The target is a bacterial DUF4287 domain-containing protein: MPDASDRAATEKGAAVTTKPVKGPQSYFPSIEKTYGRPVEEWFKVIRSAPVKKHMEIVNWLKSEHGLGHGHANALVAYLREQDAK

The starting antibody Fv, with each chain numbered sequentially: VH: QVQLQQSGPRLVRPSQTLSLTCAISGDSVSSSISLWSWIRQSPSRGLEWLGRTIYSKYWINDYAVSVKSRITVNPDTSRNQFTLQLNSVTPEDTALYYCARERISLTLDGDRYFDYWGQGTLVTVSS VL: QSALTQPASVSGSPGQSITISCTGTSSDIGGYDYVNWYQQHPDKAPKVLLYEVSKRPSGVSSRFSGSKSGNTASLTISGLQAEDQADYHCSSLGRNFRIVFGGGTKLTVL

Here is the predicted structure of the unmutated complex.
């Protein structure tokens, strides 16, 4: 949750007006900026995790890959949404 | 069919480096859904997980605390194998060494166990 | 000094049920559901019997069942057969997402 406001990644210039992107994708610009890696590469990392429960993967990303909680949660939530389709 | 074929010397002197190779057929060492581990077995300690490597964008290695100062696991994509190097061995490193694979699913809810094992290499550390 | 504690040996007669325990801590068995059991016959590599506490891979007999309560996992073998005489090892995910094993249990079928 802590990074949700960072995700609203419309801090560039006063003229930027966007409707909030609902869901985990709203975090992707900040994730890519913060860690210097495209989210698609993070998806590959996540699929290699030695654990499979949502919060276990989040904790693994935080511990082994240095992600913040909100960023890790957004990536995992997005992938679970994709797997459910 | 996946097969893991081990090779390496059976006798190593104290203070030297133990080096073993696990050649893989039927899978790729760089598969993003396979974890590659070394596990050893001795009468006094039973099975002991030593470490693993997995490919993501780069190689990620995790080692057991008991050996982390002395161990390296090296994948080799060109030969489709991975090696164990254990430095500064003592007689307590005498054991039957196995390589093993742990498959992870294409989805996030898959199985987690060692499904294929090498044949084992008994390494004796002795003068 | 195995991270997980198993009895060194157990025995039973054909047809009986036996249970092998595997005790850890809240940082391994108590903290995760990734408890596996492996069977190992003499001179053979281990073979998985159960994973994720109680799940059986294809081809493993339903005579093998598993459970856990708190920090202790259990393997139960029902309808004991001579071929079940082997070593049995538990494993769990532990601290820092590293795998730990029990010390192993030798099962003798009398």
């Amino acid at each position: 949750m802590p990074d949700a406001s960072d995700r609203a990644a419309t801090e560039k210039g006063a003229a930027v007006t966007t409707k909030p992107v609902k869901g985990p994708q709203s975090y992707f610009p900040s994730i890519e900026k913060t860690y210097g890696r495209p989210v698609e590469e993070w998806f590959k990392v996540i699929r290699s995790a030695p654990v499979k429960k949502h919060m276990e993967i989040v904790n693994w990303l935080k511990s082994e890959h240095g992600l913040g909680h909100g960023h890790a949660n957004a990536l995992v939530a997005y992938l679970r949404e994709q797997d459910a389709k | 069919q996946v097969q893991l074929q081990q090779s390496g010397p059976r006798l190593v002197r104290p203070s030297q480096t133990l080096s073993l190779t696990c050649a893989i057929s039927g899978d790729s060492v760089s598969s993003s859904i396979s974890l590659w581990s070394w596990i050893r077995q001795s009468p006094s300690r039973g099975l002991e997980w030593l470490g693993r490597t997995i490919y993501s964008k780069y190689w990620i290695n995790d080692y057991a605390v008991s050996v982390k100062s002395r161990i390296t696991v090296n994948p080799d994509t060109s030969r489709n194998q991975f090696t164990l190097q254990l430095n500064s061995v003592t007689p307590e490193d005498t054991a039957l060494y196995y390589c093993a694979r742990e498959r992870i699913s294409l989805t996030l809810d898959g199985d987690r166990y060692f499904d294929y094992w090498g044949q084992g290499t008994l390494v004796t550390v002795s003068s | 000094q195995s991270a997980l504690t198993q009895p060194a040996s157990v025995s039973g007669s054909p047809g009986q049920s036996i249970t092998i325990s595997c005790t850890g801590t809240s940082s391994d068995i108590g903290g995760y559901d990734y408890v596996n059991w492996y069977q190992q016959h003499p001179d053979k590599a281990p073979k998985v019997l159960l994973y994720e506490v109680s799940k059986r891979p294809s081809g493993v007999s339903s005579r093998f069942s598993g459970s856990k309560s708190g920090n202790t996992a259990s393997l139960t073998i029902s309808g004991l057969q001579a071929e079940d005489q082997a070593d049995y090892h538990c494993s769990s995910l532990g601290r820092n997402f590293r795998i730990v094993f029990g010390g192993g249990t030798k099962l003798t079928v009398l």

All structures and binding effects described here are computed predictions, and none has been measured.

The first variant makes two VL changes, Y32A and E52Q, and is predicted to impair binding. In the starting design, Tyr32 of CDR-L1 rests against target Glu56, and Glu52 of CDR-L2 forms a salt bridge with target Lys52. Alanine removes the ring and glutamine removes the charge, so either loss could matter, though the variant's new contacts cannot be modelled reliably. The starting design remains the baseline, the best design so far.

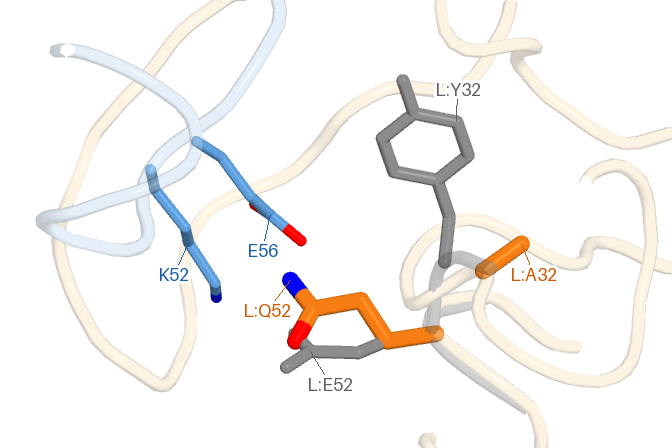
VL Y32A and E52Q are laid onto the earlier pose, with old side chains in gray, new ones in orange, and target Lys52 and Glu56 in blue. These views use one predicted model apiece and draw its polar contacts as dashes; some don't hold up in repeat predictions, and the text doesn't count them.

Combining VH L35D and R52H with VL Y34N is predicted to impair binding severely. VH Leu35 and Arg52 only graze target Ser48 and Pro50, respectively. VL Tyr34 in CDR-L1 does much more: it lies against target Val51, Lys52 and Glu56, and hydrogen bonds to Glu56 and the backbone of Lys52 and Lys53. Asparagine is probably too short to do the same, but without a dependable pose the three changes cannot be weighed separately.

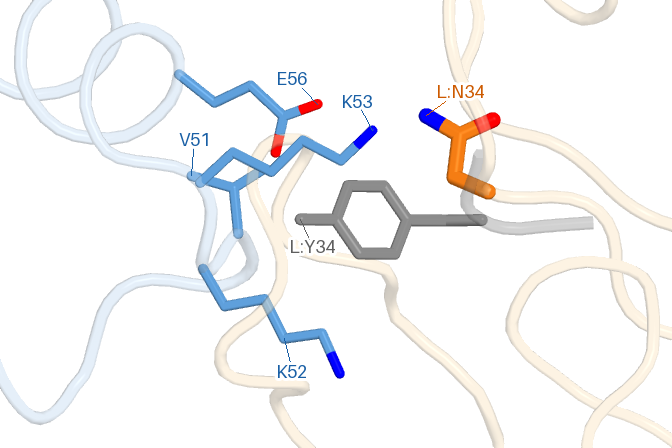
VL Y34N is overlaid on the earlier pose beside target Val51, Lys52, Lys53 and Glu56.

VH D109E with VL Y34K is also predicted to impair binding greatly. Asp109 in CDR-H3 makes a backbone hydrogen bond to target Lys52, which glutamate could in principle keep. Lysine at VL 34 is the more drastic change, replacing an aromatic ring with a flexible positive side chain near target Lys52 and Lys53. Lost packing and charge repulsion are plausible causes, although the modelled complex is too uncertain to show them.

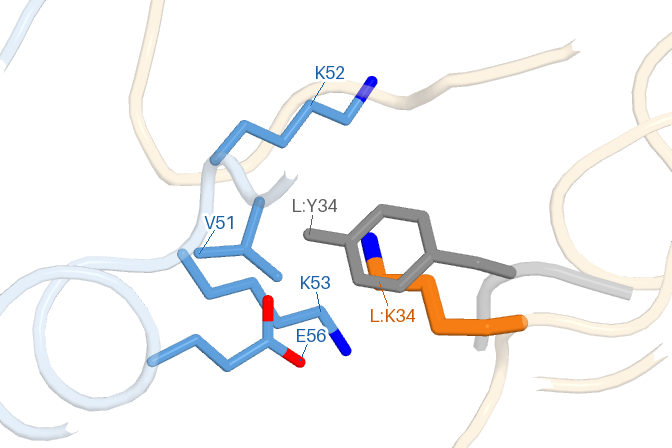
VL Y34K is placed on the earlier pose with target Val51, Lys52, Lys53 and Glu56.

A variant carrying VH Y58R and L108Y is predicted to impair binding sharply. Tyr58 in CDR-H2 leans on target Arg37 and hydrogen bonds to it, so arginine here would bring like charges together. Leu108 in CDR-H3 nestles among target Ile46, Arg47, Ile57 and Arg80, with a backbone hydrogen bond to Asp83. A larger, more polar tyrosine may fit that site poorly, but its placement is uncertain.

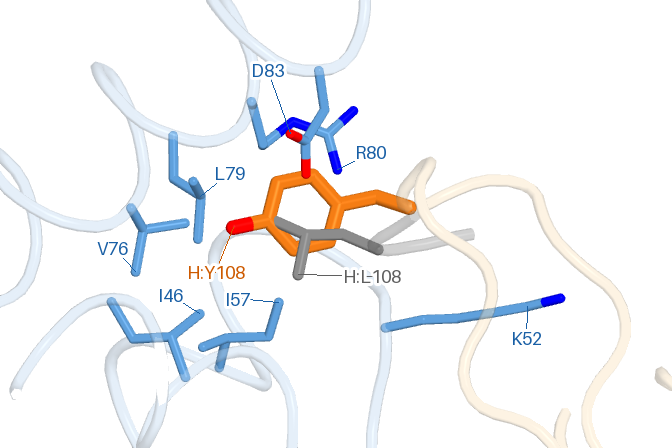
VH L108Y is shown with target residues including Ile46, Ile57, Leu79, Arg80 and Asp83.

Together, VH Y58G, VH L108P and VL F97V are predicted to impair binding by a wide margin. Glycine removes the side chain that meets target Arg37, while proline constrains the CDR-H3 backbone and cannot donate a hydrogen bond. In CDR-L3, Phe97 covers target Pro50, Val51, Trp60 and Glu64, a patch probably too broad for valine. No trustworthy pose emerges, and any of these changes could contribute.

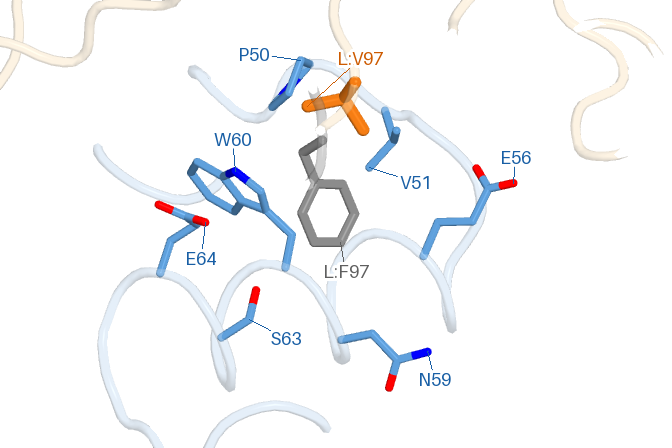
VL F97V is shown with target residues including Pro50, Val51, Trp60 and Glu64.

The neighboring VH changes T107A and L108V are predicted to impair binding. In the baseline, Thr107 sits against target Asp83, and Leu108 reaches the hydrophobic target residues Ile46 and Ile57. Both replacements are smaller, and valine branches close to the backbone, which might alter the loop's shape. The new contacts are unresolved, so this explanation is tentative.

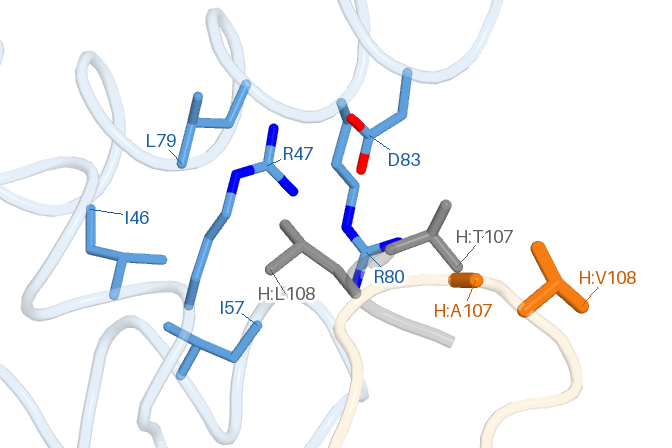
VH T107A and L108V are laid onto the earlier pose near target Ile46, Arg47, Ile57, Leu79, Arg80 and Asp83.

Pairing VH R52M with VH R112I is predicted to impair binding strongly. Arg52 in CDR-H2 has only a glancing contact with target Pro50, whereas Arg112 in CDR-H3 hydrogen bonds to the backbone of target Ala49. Arginine is well suited to reaching backbone carbonyls, and an isoleucine side chain cannot bond to them. That loss is a reasonable suspect, though both changes remove a charge and the variant has no clear pose. The starting design is still the baseline.

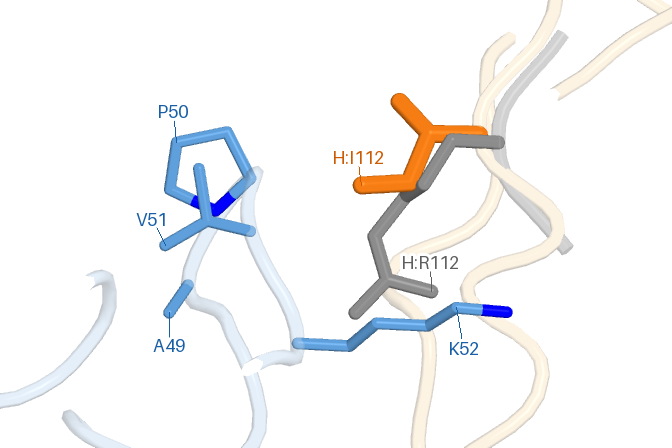
VH R112I is overlaid on the earlier pose next to target Ala49, Pro50, Val51 and Lys52.

The variant with VH S32D and I54L is predicted to improve binding. Ser32 in CDR-H1 has no steady target contact, while the new aspartate just reaches target Lys44. In CDR-H2, Ile54 presses against target Ser48, and its leucine replacement lightly brushes both Lys44 and Ser48. Elsewhere, VL Arg98 gains a salt bridge with target Glu64. The local contacts are too light to explain the result well, but better charge pairing across the interface may contribute. Both changes enter the baseline.

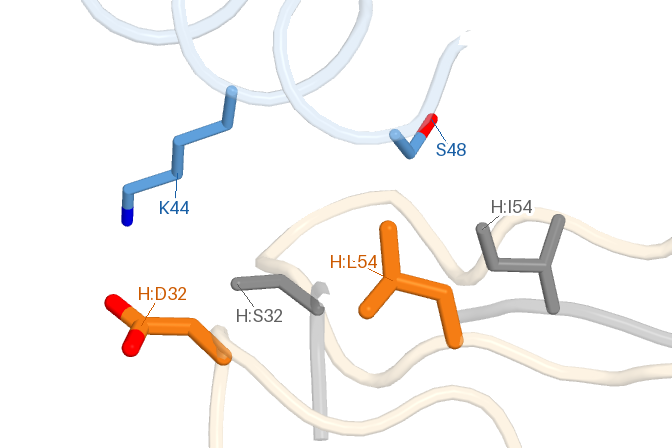
VH S32D and I54L are shown with target Lys44 and Ser48.

On this new baseline, VH S56N plus VL L93Y is predicted to impair binding severely. Ser56 in CDR-H2 skims target Glu41, and Leu93 in CDR-L3 sits against target Pro50. Both replacements add bulk, and a tyrosine ring in particular might crowd the nonpolar contact between leucine and proline. The variant cannot be positioned reliably enough to confirm this.

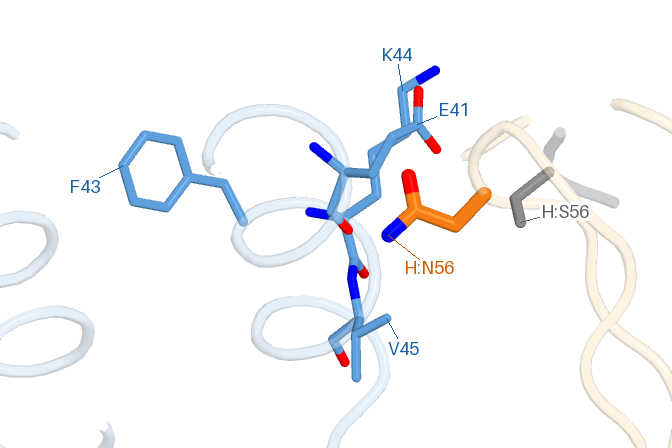
VH S56N is placed on the earlier pose near target Glu41, Phe43, Lys44 and Val45.

VH D32S and R112I, made alongside VL Y32F, are predicted to impair binding greatly. The return to serine removes the negative charge near target Lys44. Isoleucine cannot supply the hydrogen bonds that VH Arg112 now makes to the backbone of target Ser48 and Ala49. Phenylalanine keeps the VL ring that meets target Val51 and Glu56, dropping only its hydroxyl. The new arrangement is uncertain, but R112I has again accompanied a large predicted loss, which suggests that the arginine matters.

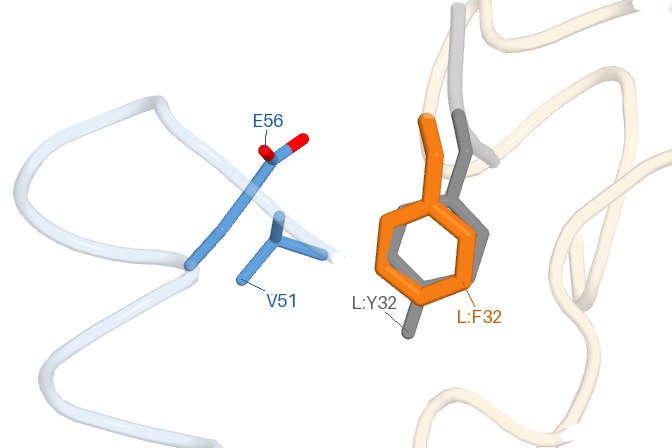
VL Y32F is laid onto the earlier pose beside target Val51 and Glu56.

Introducing VH D109L with VL L93Y and F97L is predicted to impair binding heavily. Asp109 bonds through the backbone to target Lys52, and leucine would remove a negative charge from that lysine's neighborhood. The VL changes reshape CDR-L3 where Leu93 and Phe97 both meet target Pro50, and where Phe97 extends over Val51, Trp60 and Glu64. Enlarging one side chain while shrinking the other may spoil this fit, although no settled pose is available to check.

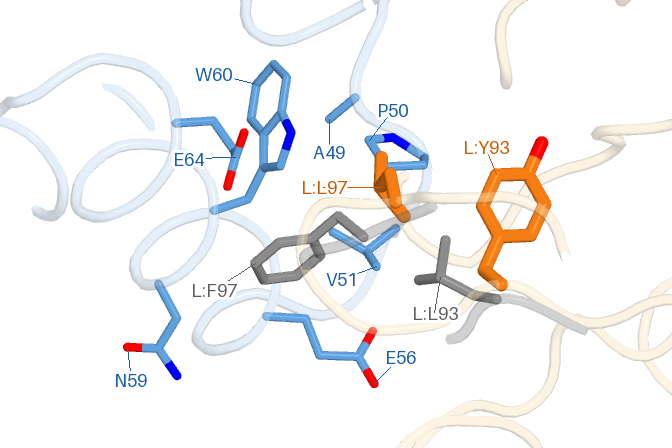
VL L93Y and F97L are overlaid on the earlier pose with target residues including Pro50, Val51, Trp60 and Glu64.

Three VH changes, W59G, L108G and D109E, are together predicted to improve binding. Trp59 in CDR-H2 has no steady target contact, but glycine there makes a backbone hydrogen bond to target Arg37, as VH Tyr58 now does too. VH Asp32 gains a salt bridge with target Lys44, and VH Leu54 settles against the same lysine. Glycine's flexibility may let this side of the antibody sit closer.

CDR-H3, meanwhile, gives up a good deal. Leu108's packing against target Ile46, Arg47, Ile57, Leu79 and Arg80 disappears with its backbone bond to Asp83. Position 109 loses its backbone bond to target Lys52, which Gly108 and Glu109 only brush. Also gone are the VH Leu106 backbone bond to target Arg47, the VH Thr107 contact with target Asp83, and the VL Asp33 salt bridge with target Lys53. The gains apparently outweigh these losses, though no single change can take the credit. All three pass into the baseline.

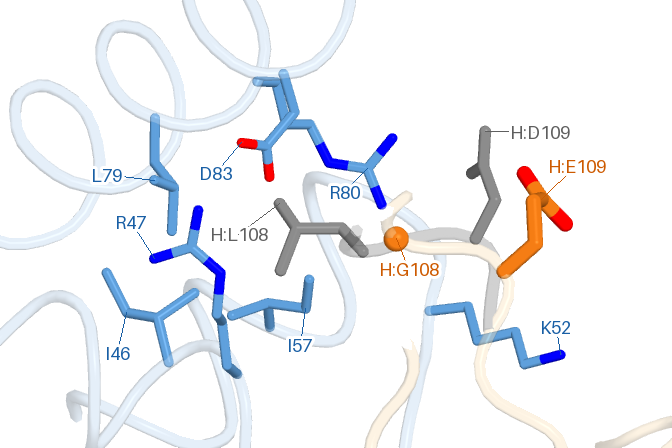
VH L108G and D109E are shown with target Ile46, Arg47, Lys52, Ile57, Leu79, Arg80 and Asp83.

Next, VH E102T with VH G108L is predicted to improve binding. Where glycine only grazes target Lys52, the restored leucine packs against target Ile46, Arg47, Leu79 and Arg80 and recovers the backbone bond to Asp83. VH Leu106 and Thr107 regain their contacts, and VH Leu35 now rests on target Ser48. In exchange, VH Tyr58 loses its backbone bond to target Arg37, and VH Arg112 its bond to the backbone of target Ser48.

Leucine probably anchors the loop by filling a largely nonpolar site. Position 102 in CDR-H3 has no steady target contact as either glutamate or threonine, but it could act indirectly through loop shape or charge. This variant becomes the baseline.

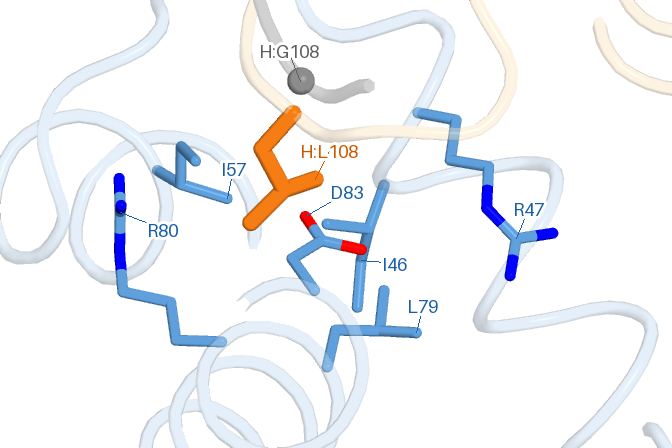
VH G108L is shown with target Ile46, Arg47, Ile57, Leu79, Arg80 and Asp83.

A variant with VH L108R and R112I is predicted to impair binding sharply. Arg108 leaves the leucine's site and merely skims target Lys52, perhaps because target Arg47 and Arg80 repel it. Ile112 lies against target Lys52 but lacks the arginine's hydrogen bonds to the backbone of target Arg47 and Ala49. The backbone bonds from VH Gly59 and Leu106 also vanish, as does the contact between VL Tyr32 and target Glu56. VL Phe97 gains packing against target Pro50, apparently too little to compensate, and the baseline stays as it is.

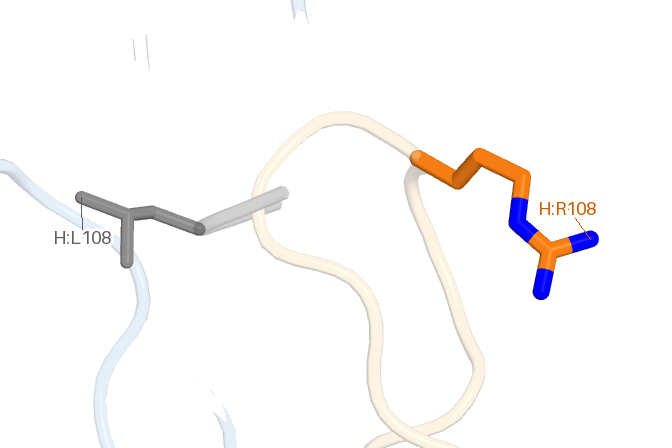
VH L108R is shown with the earlier binder laid onto the new pose and no target residues drawn.

Making VH R112Q together with VL Y34E is predicted to impair binding severely. Glutamine can donate hydrogen bonds but may be too short to reach the target backbone as Arg112 does. Glutamate at VL 34 removes the ring that lies across target Val51, Lys52 and Glu56, and would put a negative charge near Glu56, a hydrogen-bond partner of the tyrosine. With the pose in doubt, both explanations remain inferences. Neither change is kept.

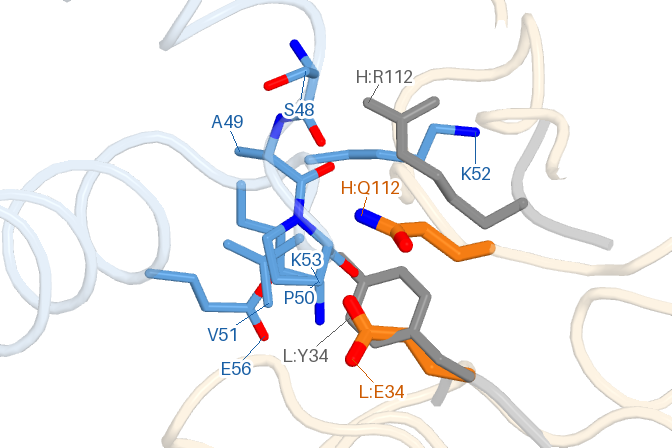
VH R112Q and VL Y34E are laid onto the earlier pose beside target Ser48 through Lys53 and Glu56.

The best design overall carries VH S32D, I54L, W59G, E102T and D109E, with VL unchanged. It is predicted to bind far better than the starting design, and its interface is modelled with confidence. Its sequence is: VH: QVQLQQSGPRLVRPSQTLSLTCAISGDSVSSDISLWSWIRQSPSRGLEWLGRTLYSKYGINDYAVSVKSRITVNPDTSRNQFTLQLNSVTPEDTALYYCARTRISLTLEGDRYFDYWGQGTLVTVSS VL: QSALTQPASVSGSPGQSITISCTGTSSDIGGYDYVNWYQQHPDKAPKVLLYEVSKRPSGVSSRFSGSKSGNTASLTISGLQAEDQADYHCSSLGRNFRIVFGGGTKLTVL

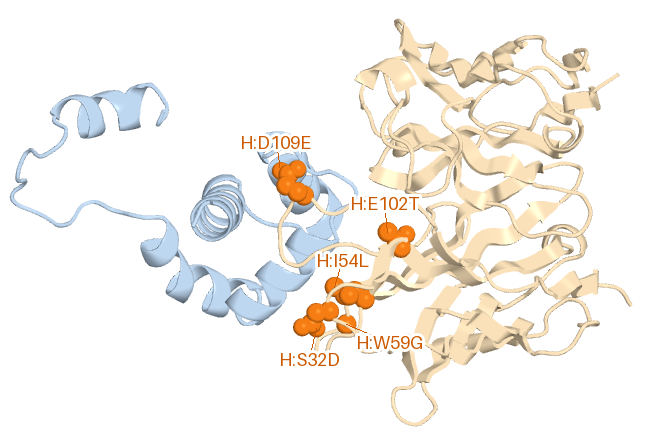
The whole final complex is shown with the target in pale blue, the binder in pale orange, and side chains that differ from the start as orange spheres.

For this target, the predictions favor a binder that covers the stretch around target Pro50 to Lys52 with aromatic and nonpolar side chains while hydrogen bonding to the nearby backbone. VL Tyr34 does both, VL Leu93 meets Pro50, and VL Phe97 spans Val51 and Trp60. A long hydrogen-bond donor, arginine, appears to suit VH 112. Leucine seems the best fit tried at VH 108, among target Ile46, Arg47, Leu79 and Arg80, although glycine is tolerated alongside other changes. In CDR-H2, an aromatic Tyr58 followed by a flexible Gly59 suits target Arg37.

Around these contacts, the predictions favor complementary charges. VH Asp32 pairs with target Lys44, VH Glu109 with target Arg80, VL Asp33 with target Lys53, VL Glu52 with target Lys52, and VL Arg98 with target Glu64. They argue against removing the rings at VL 34, VL 97 or VH 58, replacing VH Arg112, enlarging VL Leu93 to tyrosine, or putting arginine, tyrosine, proline or valine at VH 108. Because every variant combines changes, each of these preferences is an inference from the overall pattern.